Substitutions in an antibody Fv directed at archaeal Alba

The target was the archaeal DNA/RNA-binding protein Alba, with the sequence: MSEPAAIYIGKKSVMNYVLAALLQFDSGAKEVVLKARGRAISKAVDVAEIIKRRLLEDKVEVKDVKIGTELVGEGENARNVSIIEIVLSKKE

The starting Fv, numbered sequentially along each chain, was: VH: EVQLVQSGAEVKKPGESLKISCKGSGYSSTLKYIGWVRQMPGKGLEWMGDIDTEDSMAYYSEKFKVQVTISADKSISTAYLQWSSLKASDTAMYYCARTVGEDIDIADYWGQGTLVTVSS VL: DIVMTQTPLSLSVTPGQPASISCRSSQSLLFLFLNNFLHWYLQKPGQSPQLLIYEVSNRFEGVPDRFSGSGSGTDFTLKISRVEAEDVGVYYCMQSLVDPDTFGQGTKVEIK

Predicted complex (target, then binder):
Amino acid sequence: MSEPAAIYIGKKSVMNYVLAALLQFDSGAKEVVLKARGRAISKAVDVAEIIKRRLLEDKVEVKDVKIGTELVGEGENARNVSIIEIVLSKKE
Amino acid sequence: EVQLVQSGAEVKKPGESLKISCKGSGYSSTLKYIGWVRQMPGKGLEWMGDIDTEDSMAYYSEKFKVQVTISADKSISTAYLQWSSLKASDTAMYYCARTVGEDIDIADYWGQGTLVTVSS
Amino acid sequence: DIVMTQTPLSLSVTPGQPASISCRSSQSLLFLFLNNFLHWYLQKPGQSPQLLIYEVSNRFEGVPDRFSGSGSGTDFTLKISRVEAEDVGVYYCMQSLVDPDTFGQGTKVEIK
């Protein structure tokens, strides 16, 4: 069994990632995981909320939210960065 | 005038490490995102990933995220593509490109390319 | 990943004649907005790729008006009204709607 569809939130607009998630659900995925680090975390939350509240109201829920810390960079430039994973799941 | 100047061609053996560079010059206020593109011999273009040079956060195509590391040093306007252990299948031309993020993701300035040859 | 399929893969054109390149995406690139996530690049022999057309039909700075783009949804076309010797190279379509950005296989245009 393959892993749930993962969408890494990066430089594109909020709506690009909303579309990416919608395309995954439309192709048959039951779950979509939004993954983000650092400043992109706010964007990931925006994506989840737009899908849940505006576009797929009553059809999709936030099943889980995981937060954590990841070390990025190397040597003296290494730093801790906050991370989030938001699991969106079809209801039913 | 924005220019992207890449490091020179490399000839390596399997198992060796390598770090190639892409240095931006000119009006630097527009060098926020740098992407890396692979072109295998006689093949087309493949987007590998990119980096936000302001916060050094790299974003990878799933195909490449285990194979390479993308990094940047914004103090010298330079992005890097790095392998810890090269394979013969890494033989390719590698381009860096400035990308315009957010609304559209187009590459309007390209480096000259770095040819990497990995052979016994 | 969204698969971009170009036809033909190779095209031999007499100078001054038109050329047409088709690009098809495995998923619609049209969403609630304008169809703006399909772009064309040209790689001339021995050179880096260069942006030719962005957002379906917008010519990038310095691109001659003999180049035009059209299409929507899954089907897109690049046309060259009169092919010149400087137009030889490999043409790539590229989508930037959904990560990762993906290119078509390329269409090699030659002068015969």

All structures and changes in binding described here were computed rather than measured.

Trial 1 changed heavy aspartate 52 to lysine and heavy alanine 58 to asparagine, both in CDR-H2. Asp52 had grazed target Arg39, and the Ala58 backbone had hydrogen-bonded to target Arg37. According to the prediction, the variant bound worse than the starting design, which remained the parent sequence. No reliable complex was obtained, although lysine would plausibly be repelled by the nearby arginine.

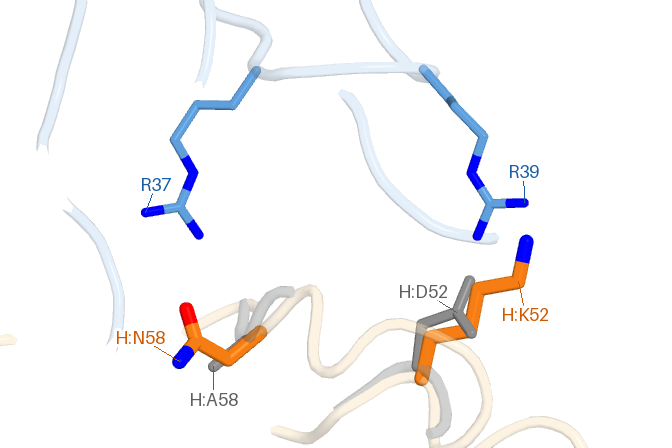
Heavy Lys52 and Asn58 overlaid on the parent pose near target Arg37 and Arg39, with old side chains gray, new ones orange and target residues blue. Dashes in these pictures mark polar contacts in a single prediction; the text goes by what most predictions agree on, which may be fewer bonds.

Trial 2 changed heavy aspartate 52 to histidine and heavy threonine 99 (CDR-H3) to aspartate. The old residues had lightly touched target Arg39 and Lys11, respectively. With both substitutions present, the modelled hold tightened, and the variant became the parent sequence. His52 packed against and hydrogen-bonded to Arg39, Asp99 packed against Lys11 and formed a salt bridge with it, and heavy Lys32 no longer lay close to the like-charged Arg39. Better charge complementarity probably contributed.

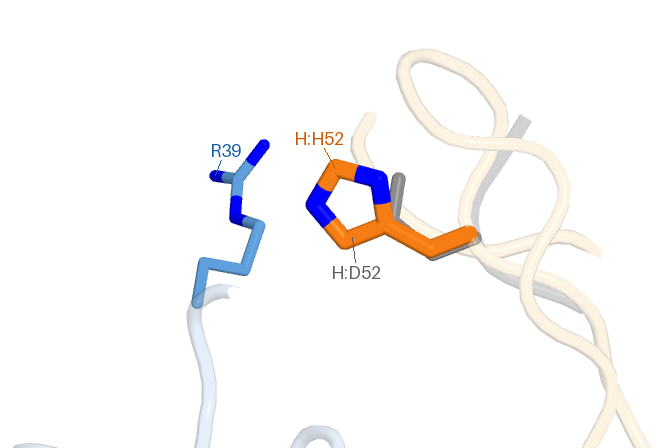
Heavy aspartate 52 to histidine, with target Arg39.

Trial 3 changed heavy aspartate 50 (CDR-H2) to glutamate and heavy aspartate 105 (CDR-H3) to tyrosine. Asp50 had formed a salt bridge with target Lys11, and Asp105 had rested against target Lys11 and Lys12. Introduced into the parent sequence, the pair greatly loosened predicted binding and was discarded. The variant could not be placed confidently; larger side chains may have crowded the lysines.

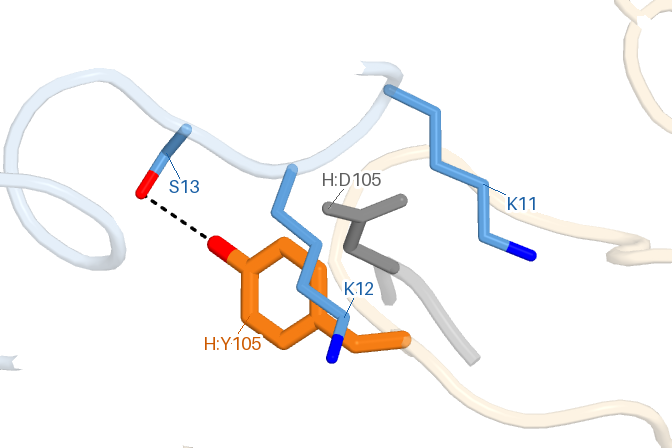
Heavy aspartate 105 to tyrosine, with target Lys11, Lys12 and Ser13.

Trial 4 changed heavy methionine 57 (CDR-H2) to leucine and heavy aspartate 105 to asparagine. Met57 had covered target strand residues Arg37, Val72 and Val81, while Asp105 had contacted the two target lysines. The variant was predicted to bind better than the parent sequence and replaced it. Leu57 kept the same partners, Asn105 made only marginal contacts, and heavy Glu102 settled against target Ser13. The less flexible leucine may have suited this largely nonpolar patch, but the contacts did not clearly explain the gain.

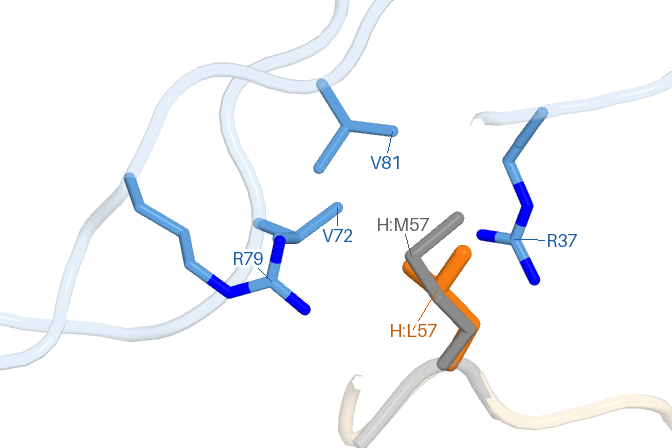
Heavy methionine 57 to leucine, with target Arg37, Val72, Arg79 and Val81.

Trial 5 changed heavy tyrosine 33 (CDR-H1) to proline and heavy tyrosine 59 (CDR-H2) to asparagine. The tyrosines had lain against target loop residues Lys11 and Gly10, respectively. With these substitutions, the computed hold loosened sharply, and neither was kept. Pro33 still met Lys11, but Asn59 scarcely reached the loop, and light Asp101 lost a salt bridge to Lys11. The aromatic rings probably helped seat this loop.

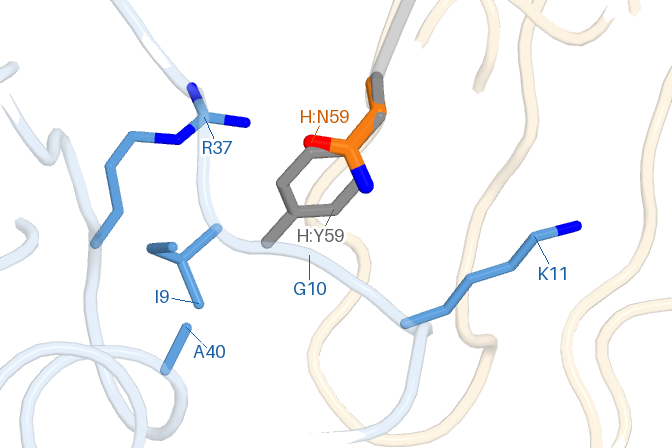
Heavy tyrosine 59 to asparagine, with target Ile9, Gly10 and Lys11.

Trial 6 changed heavy leucine 57 to tyrosine and heavy aspartate 99 to asparagine. Leu57 had occupied the strand patch, and Asp99 had paired with target Lys11. Built into the parent sequence, the substitutions greatly weakened predicted binding and were dropped. No dependable pose emerged, leaving added bulk and lost charge as possible causes.

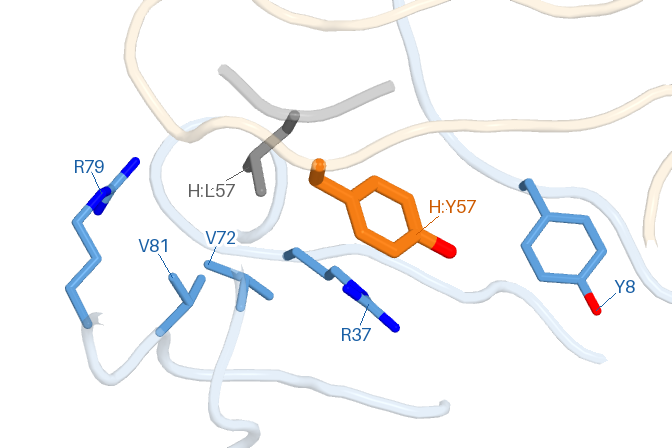
Heavy leucine 57 to tyrosine, with target Tyr8, Arg37, Val72 and Val81.

Trial 7 returned heavy histidine 52 to aspartate and changed light phenylalanine 31 (CDR-L1) to valine. His52 had hydrogen-bonded to target Arg39, and Phe31 had contacted target Met15 and Leu19. By the prediction, the variant bound better, and it became the parent sequence. Asp52 formed a salt bridge with Arg39, Val31 retained Leu19, and light Leu32 gained packing against target Leu19, Leu22 and Leu55. The smaller valine may have let its neighbor reach these helical leucines.

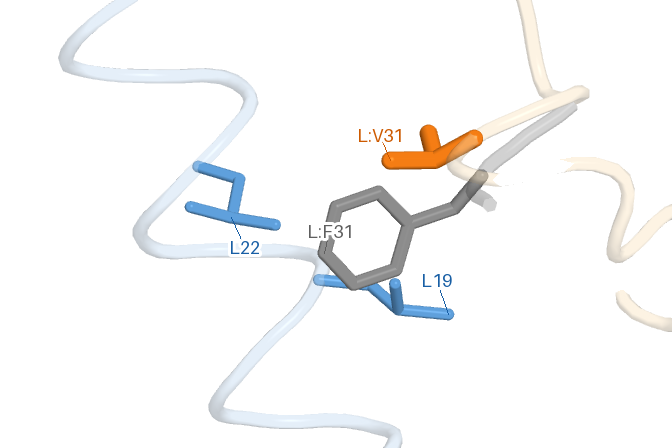
Light phenylalanine 31 to valine near target Leu19 and Leu22, with the previous binder overlaid on the new pose.

Trial 8 changed heavy leucine 57 to phenylalanine and heavy aspartate 99 to threonine, replacing the residues facing the strand patch and target Lys11. With both in place, the modelled hold loosened, and the parent sequence was retained. Phe57 exchanged target Val72 for Gly38 and Arg79, while Thr99 only brushed Lys11. The lost salt bridge was a likely contributor.

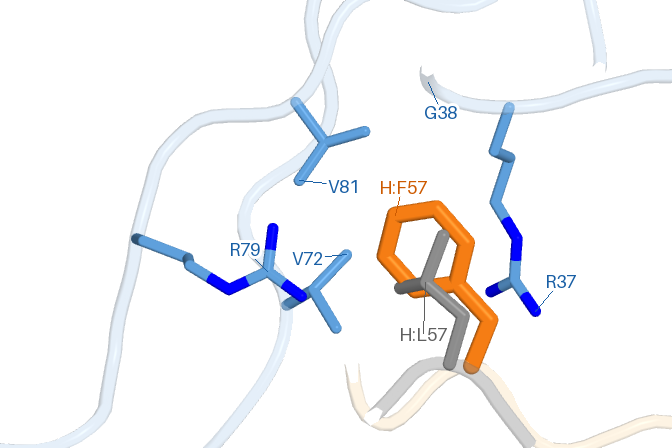
Heavy leucine 57 to phenylalanine, with target Arg37, Gly38, Val72, Arg79 and Val81.

Trial 9 combined heavy leucine 57 to phenylalanine with heavy glutamate 102 (CDR-H3) to glycine. Leu57 had covered the strand patch, whereas Glu102 had no persistent contact. Added to the parent sequence, the pair weakened computed binding and was rejected. Phe57 kept the leucine's partners and added target Gly38 and Arg79, and Gly102 made no stable contact. The contacts did not explain the decline, although glycine may have made the loop too flexible.

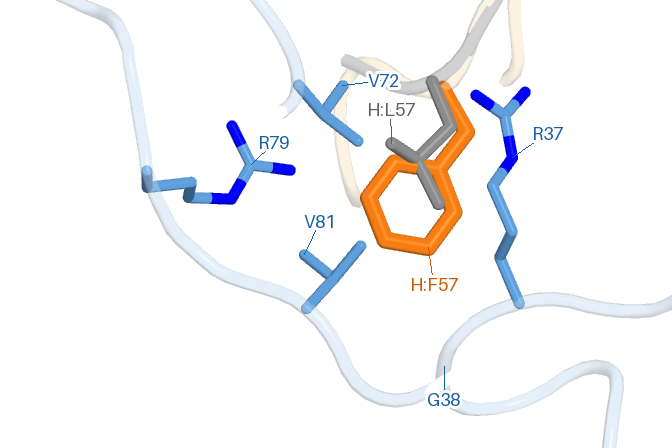
Heavy Phe57 in place of leucine, among target Arg37, Gly38, Val72, Arg79 and Val81.

Trial 10 changed heavy alanine 58 to threonine and light phenylalanine 37 (CDR-L1) to serine. Ala58 had bonded through its backbone to target Arg37, and Phe37 had rested on target Asn16 and Leu19. With this pair present, the predicted hold was much looser, and the variant was set aside. Thr58 preserved the backbone bond, but Ser37 hardly touched Asn16, and light Leu32 and Leu34 both lost Leu19. The ring probably supported the surrounding hydrophobic cluster.

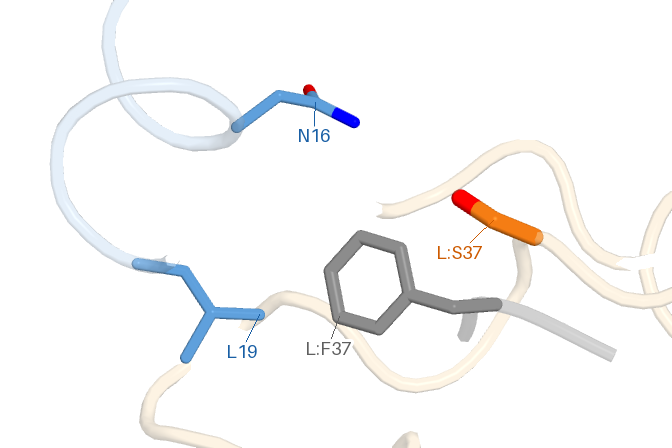
Light phenylalanine 37 to serine, with target Asn16 and Leu19.

Trial 11 changed heavy glutamate 102 to tryptophan and light phenylalanine 37 to threonine. Only Phe37 had made steady contacts, with target Asn16 and Leu19. The variant was computed to bind worse than the parent sequence and was not kept. Trp102 merely grazed target Ser13, and Thr37 grazed Asn16. New packing between heavy Tyr33 and target Gly10 apparently did not offset the missing ring.

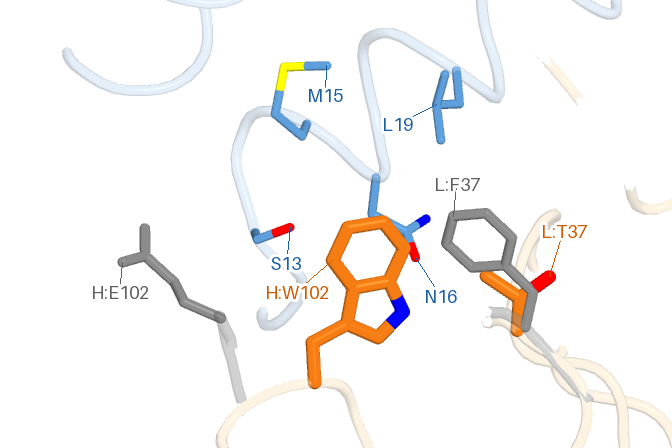
Heavy Trp102 and light Thr37 near target Ser13, Met15, Asn16 and Leu19, with the previous binder overlaid on the new pose.

Trial 12 returned heavy leucine 57 to methionine and heavy aspartate 99 to threonine, at the strand patch and target Lys11, respectively. Placed in the parent sequence, the reversions loosened predicted binding and were discarded. Met57 matched the leucine's contacts and light Leu97 gained target Leu23, but Thr99 could form no salt bridge, again suggesting that the acidic side chain mattered.

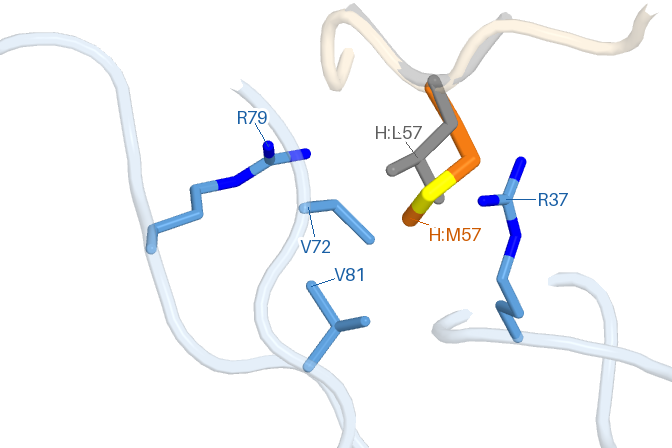
Heavy leucine 57 to methionine, with target Arg37, Val72, Arg79 and Val81.

Trial 13 changed heavy tyrosine 59 to threonine and light leucine 32 (CDR-L1) to isoleucine. Tyr59 had covered target Gly10, and Leu32 had contacted target Leu19, Leu22 and Leu55. According to the prediction, the variant bound worse, so the parent sequence stood. Thr59 made no lasting contact, and Ile32 retained only Leu22. Both beta-branched residues seemed to lack the necessary reach or shape.

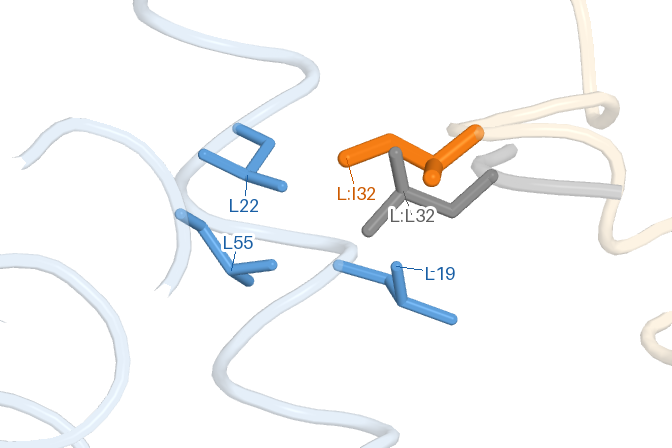
Light leucine 32 to isoleucine, with target Leu19, Leu22 and Leu55.

Trial 14 changed heavy leucine 57 to aspartate and light serine 96 (CDR-L3) to leucine. Leu57 had sat on the strand patch, and the Ser96 backbone had hydrogen-bonded to target Lys12. With both present, the modelled hold weakened greatly, and neither was carried forward. Leu96 kept the backbone bond. Asp57 formed salt bridges with target Arg37 and Arg79 but lost Val72 and Val81, suggesting that nonpolar packing was worth more here than charge pairing.

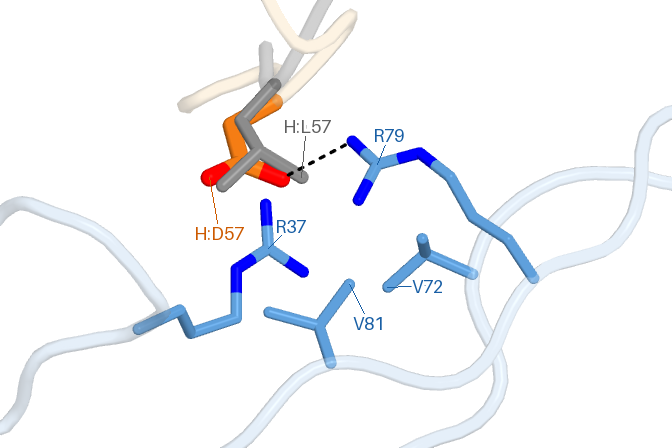
Heavy leucine 57 to aspartate, with target Arg37, Val72, Arg79 and Val81.

Trial 15 changed heavy leucine 57 to histidine and heavy tyrosine 59 to leucine, replacing the residues on the strand patch and target Gly10. Engineered into the parent sequence, the pair sharply reduced predicted binding and was rejected. His57 kept only target Arg37, and Leu59 met target Tyr8 instead of Gly10. Heavy Asp55 lost its salt bridge to target Arg39 and heavy Ala58 its bond to Arg37, suggesting that CDR-H2 had shifted.

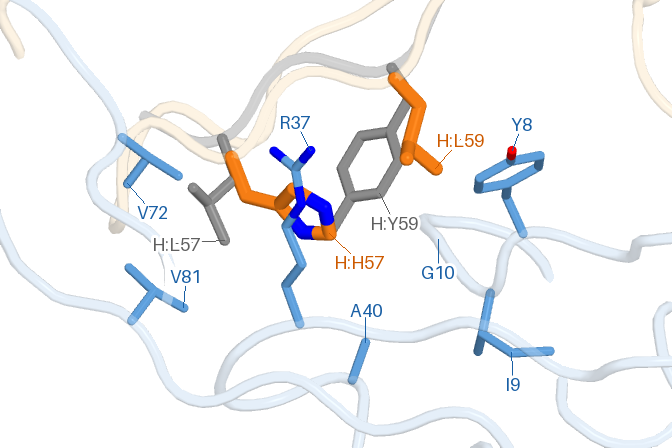
Heavy leucine 57 to histidine and tyrosine 59 to leucine, with target Tyr8, Gly10, Arg37, Val72 and Val81.

Trial 16 changed heavy asparagine 105 to threonine and returned light valine 31 to phenylalanine. The old residues had contacted target Lys12 and Leu19, respectively. The variant was predicted to bind far worse than the parent sequence and was dropped. Thr105 met target Lys11 instead, and Phe31 regained target Met15, but light Leu32 lost target Leu19 and Leu22, and light Leu34 lost Leu19. Consistent with trial 7, the ring probably kept its neighbors off the helix.

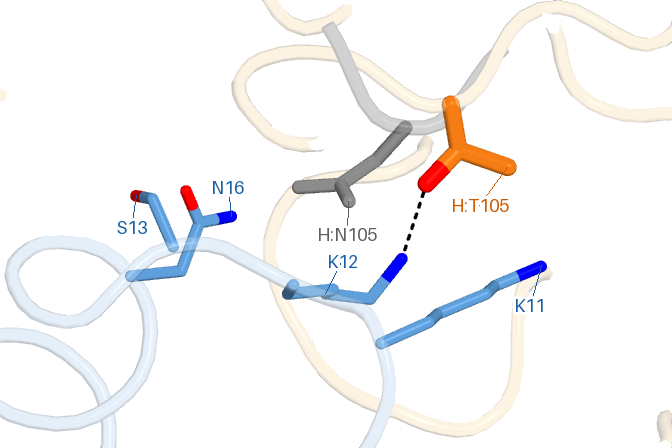
Heavy asparagine 105 to threonine, with target Lys11, Lys12, Ser13 and Asn16.

The best design came from trial 7 and differed from the start by heavy Leu57, Asp99 and Asn105 and light Val31. It was predicted to bind far better than the starting Fv, with moderate confidence in the modelled interface. Its sequence was: VH: EVQLVQSGAEVKKPGESLKISCKGSGYSSTLKYIGWVRQMPGKGLEWMGDIDTEDSLAYYSEKFKVQVTISADKSISTAYLQWSSLKASDTAMYYCARDVGEDINIADYWGQGTLVTVSS VL: DIVMTQTPLSLSVTPGQPASISCRSSQSLLVLFLNNFLHWYLQKPGQSPQLLIYEVSNRFEGVPDRFSGSGSGTDFTLKISRVEAEDVGVYYCMQSLVDPDTFGQGTKVEIK

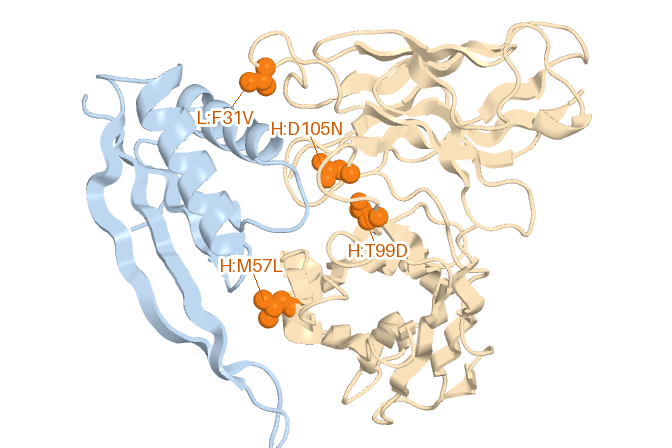
The final complex, with the target pale blue, the binder pale orange and side chains differing from the start as orange spheres.

Because substitutions were paired, preferences at single positions remained inferences. The predictions favored aspartates facing the target's basic loop residues: heavy 50 and 99 at Lys11, light 99 and 101 at Lys12, and heavy 52 and 55 at Arg39. They also favored tyrosines at heavy 33 and 59 against target Lys11 and Gly10, and a medium-sized aliphatic residue at heavy 57 over target Arg37, Val72 and Val81. The helical surface around target Leu19 was best served by a small hydrophobic residue at light 31, leucines at light 32, 34 and 97, and phenylalanine at light 37. Variants fared worse in the predictions when they placed lysine near target Arg39, removed the charge at heavy 99, put aromatic or polar residues at heavy 57, restored bulk at light 31, or lost the rings at heavy 59 or light 37.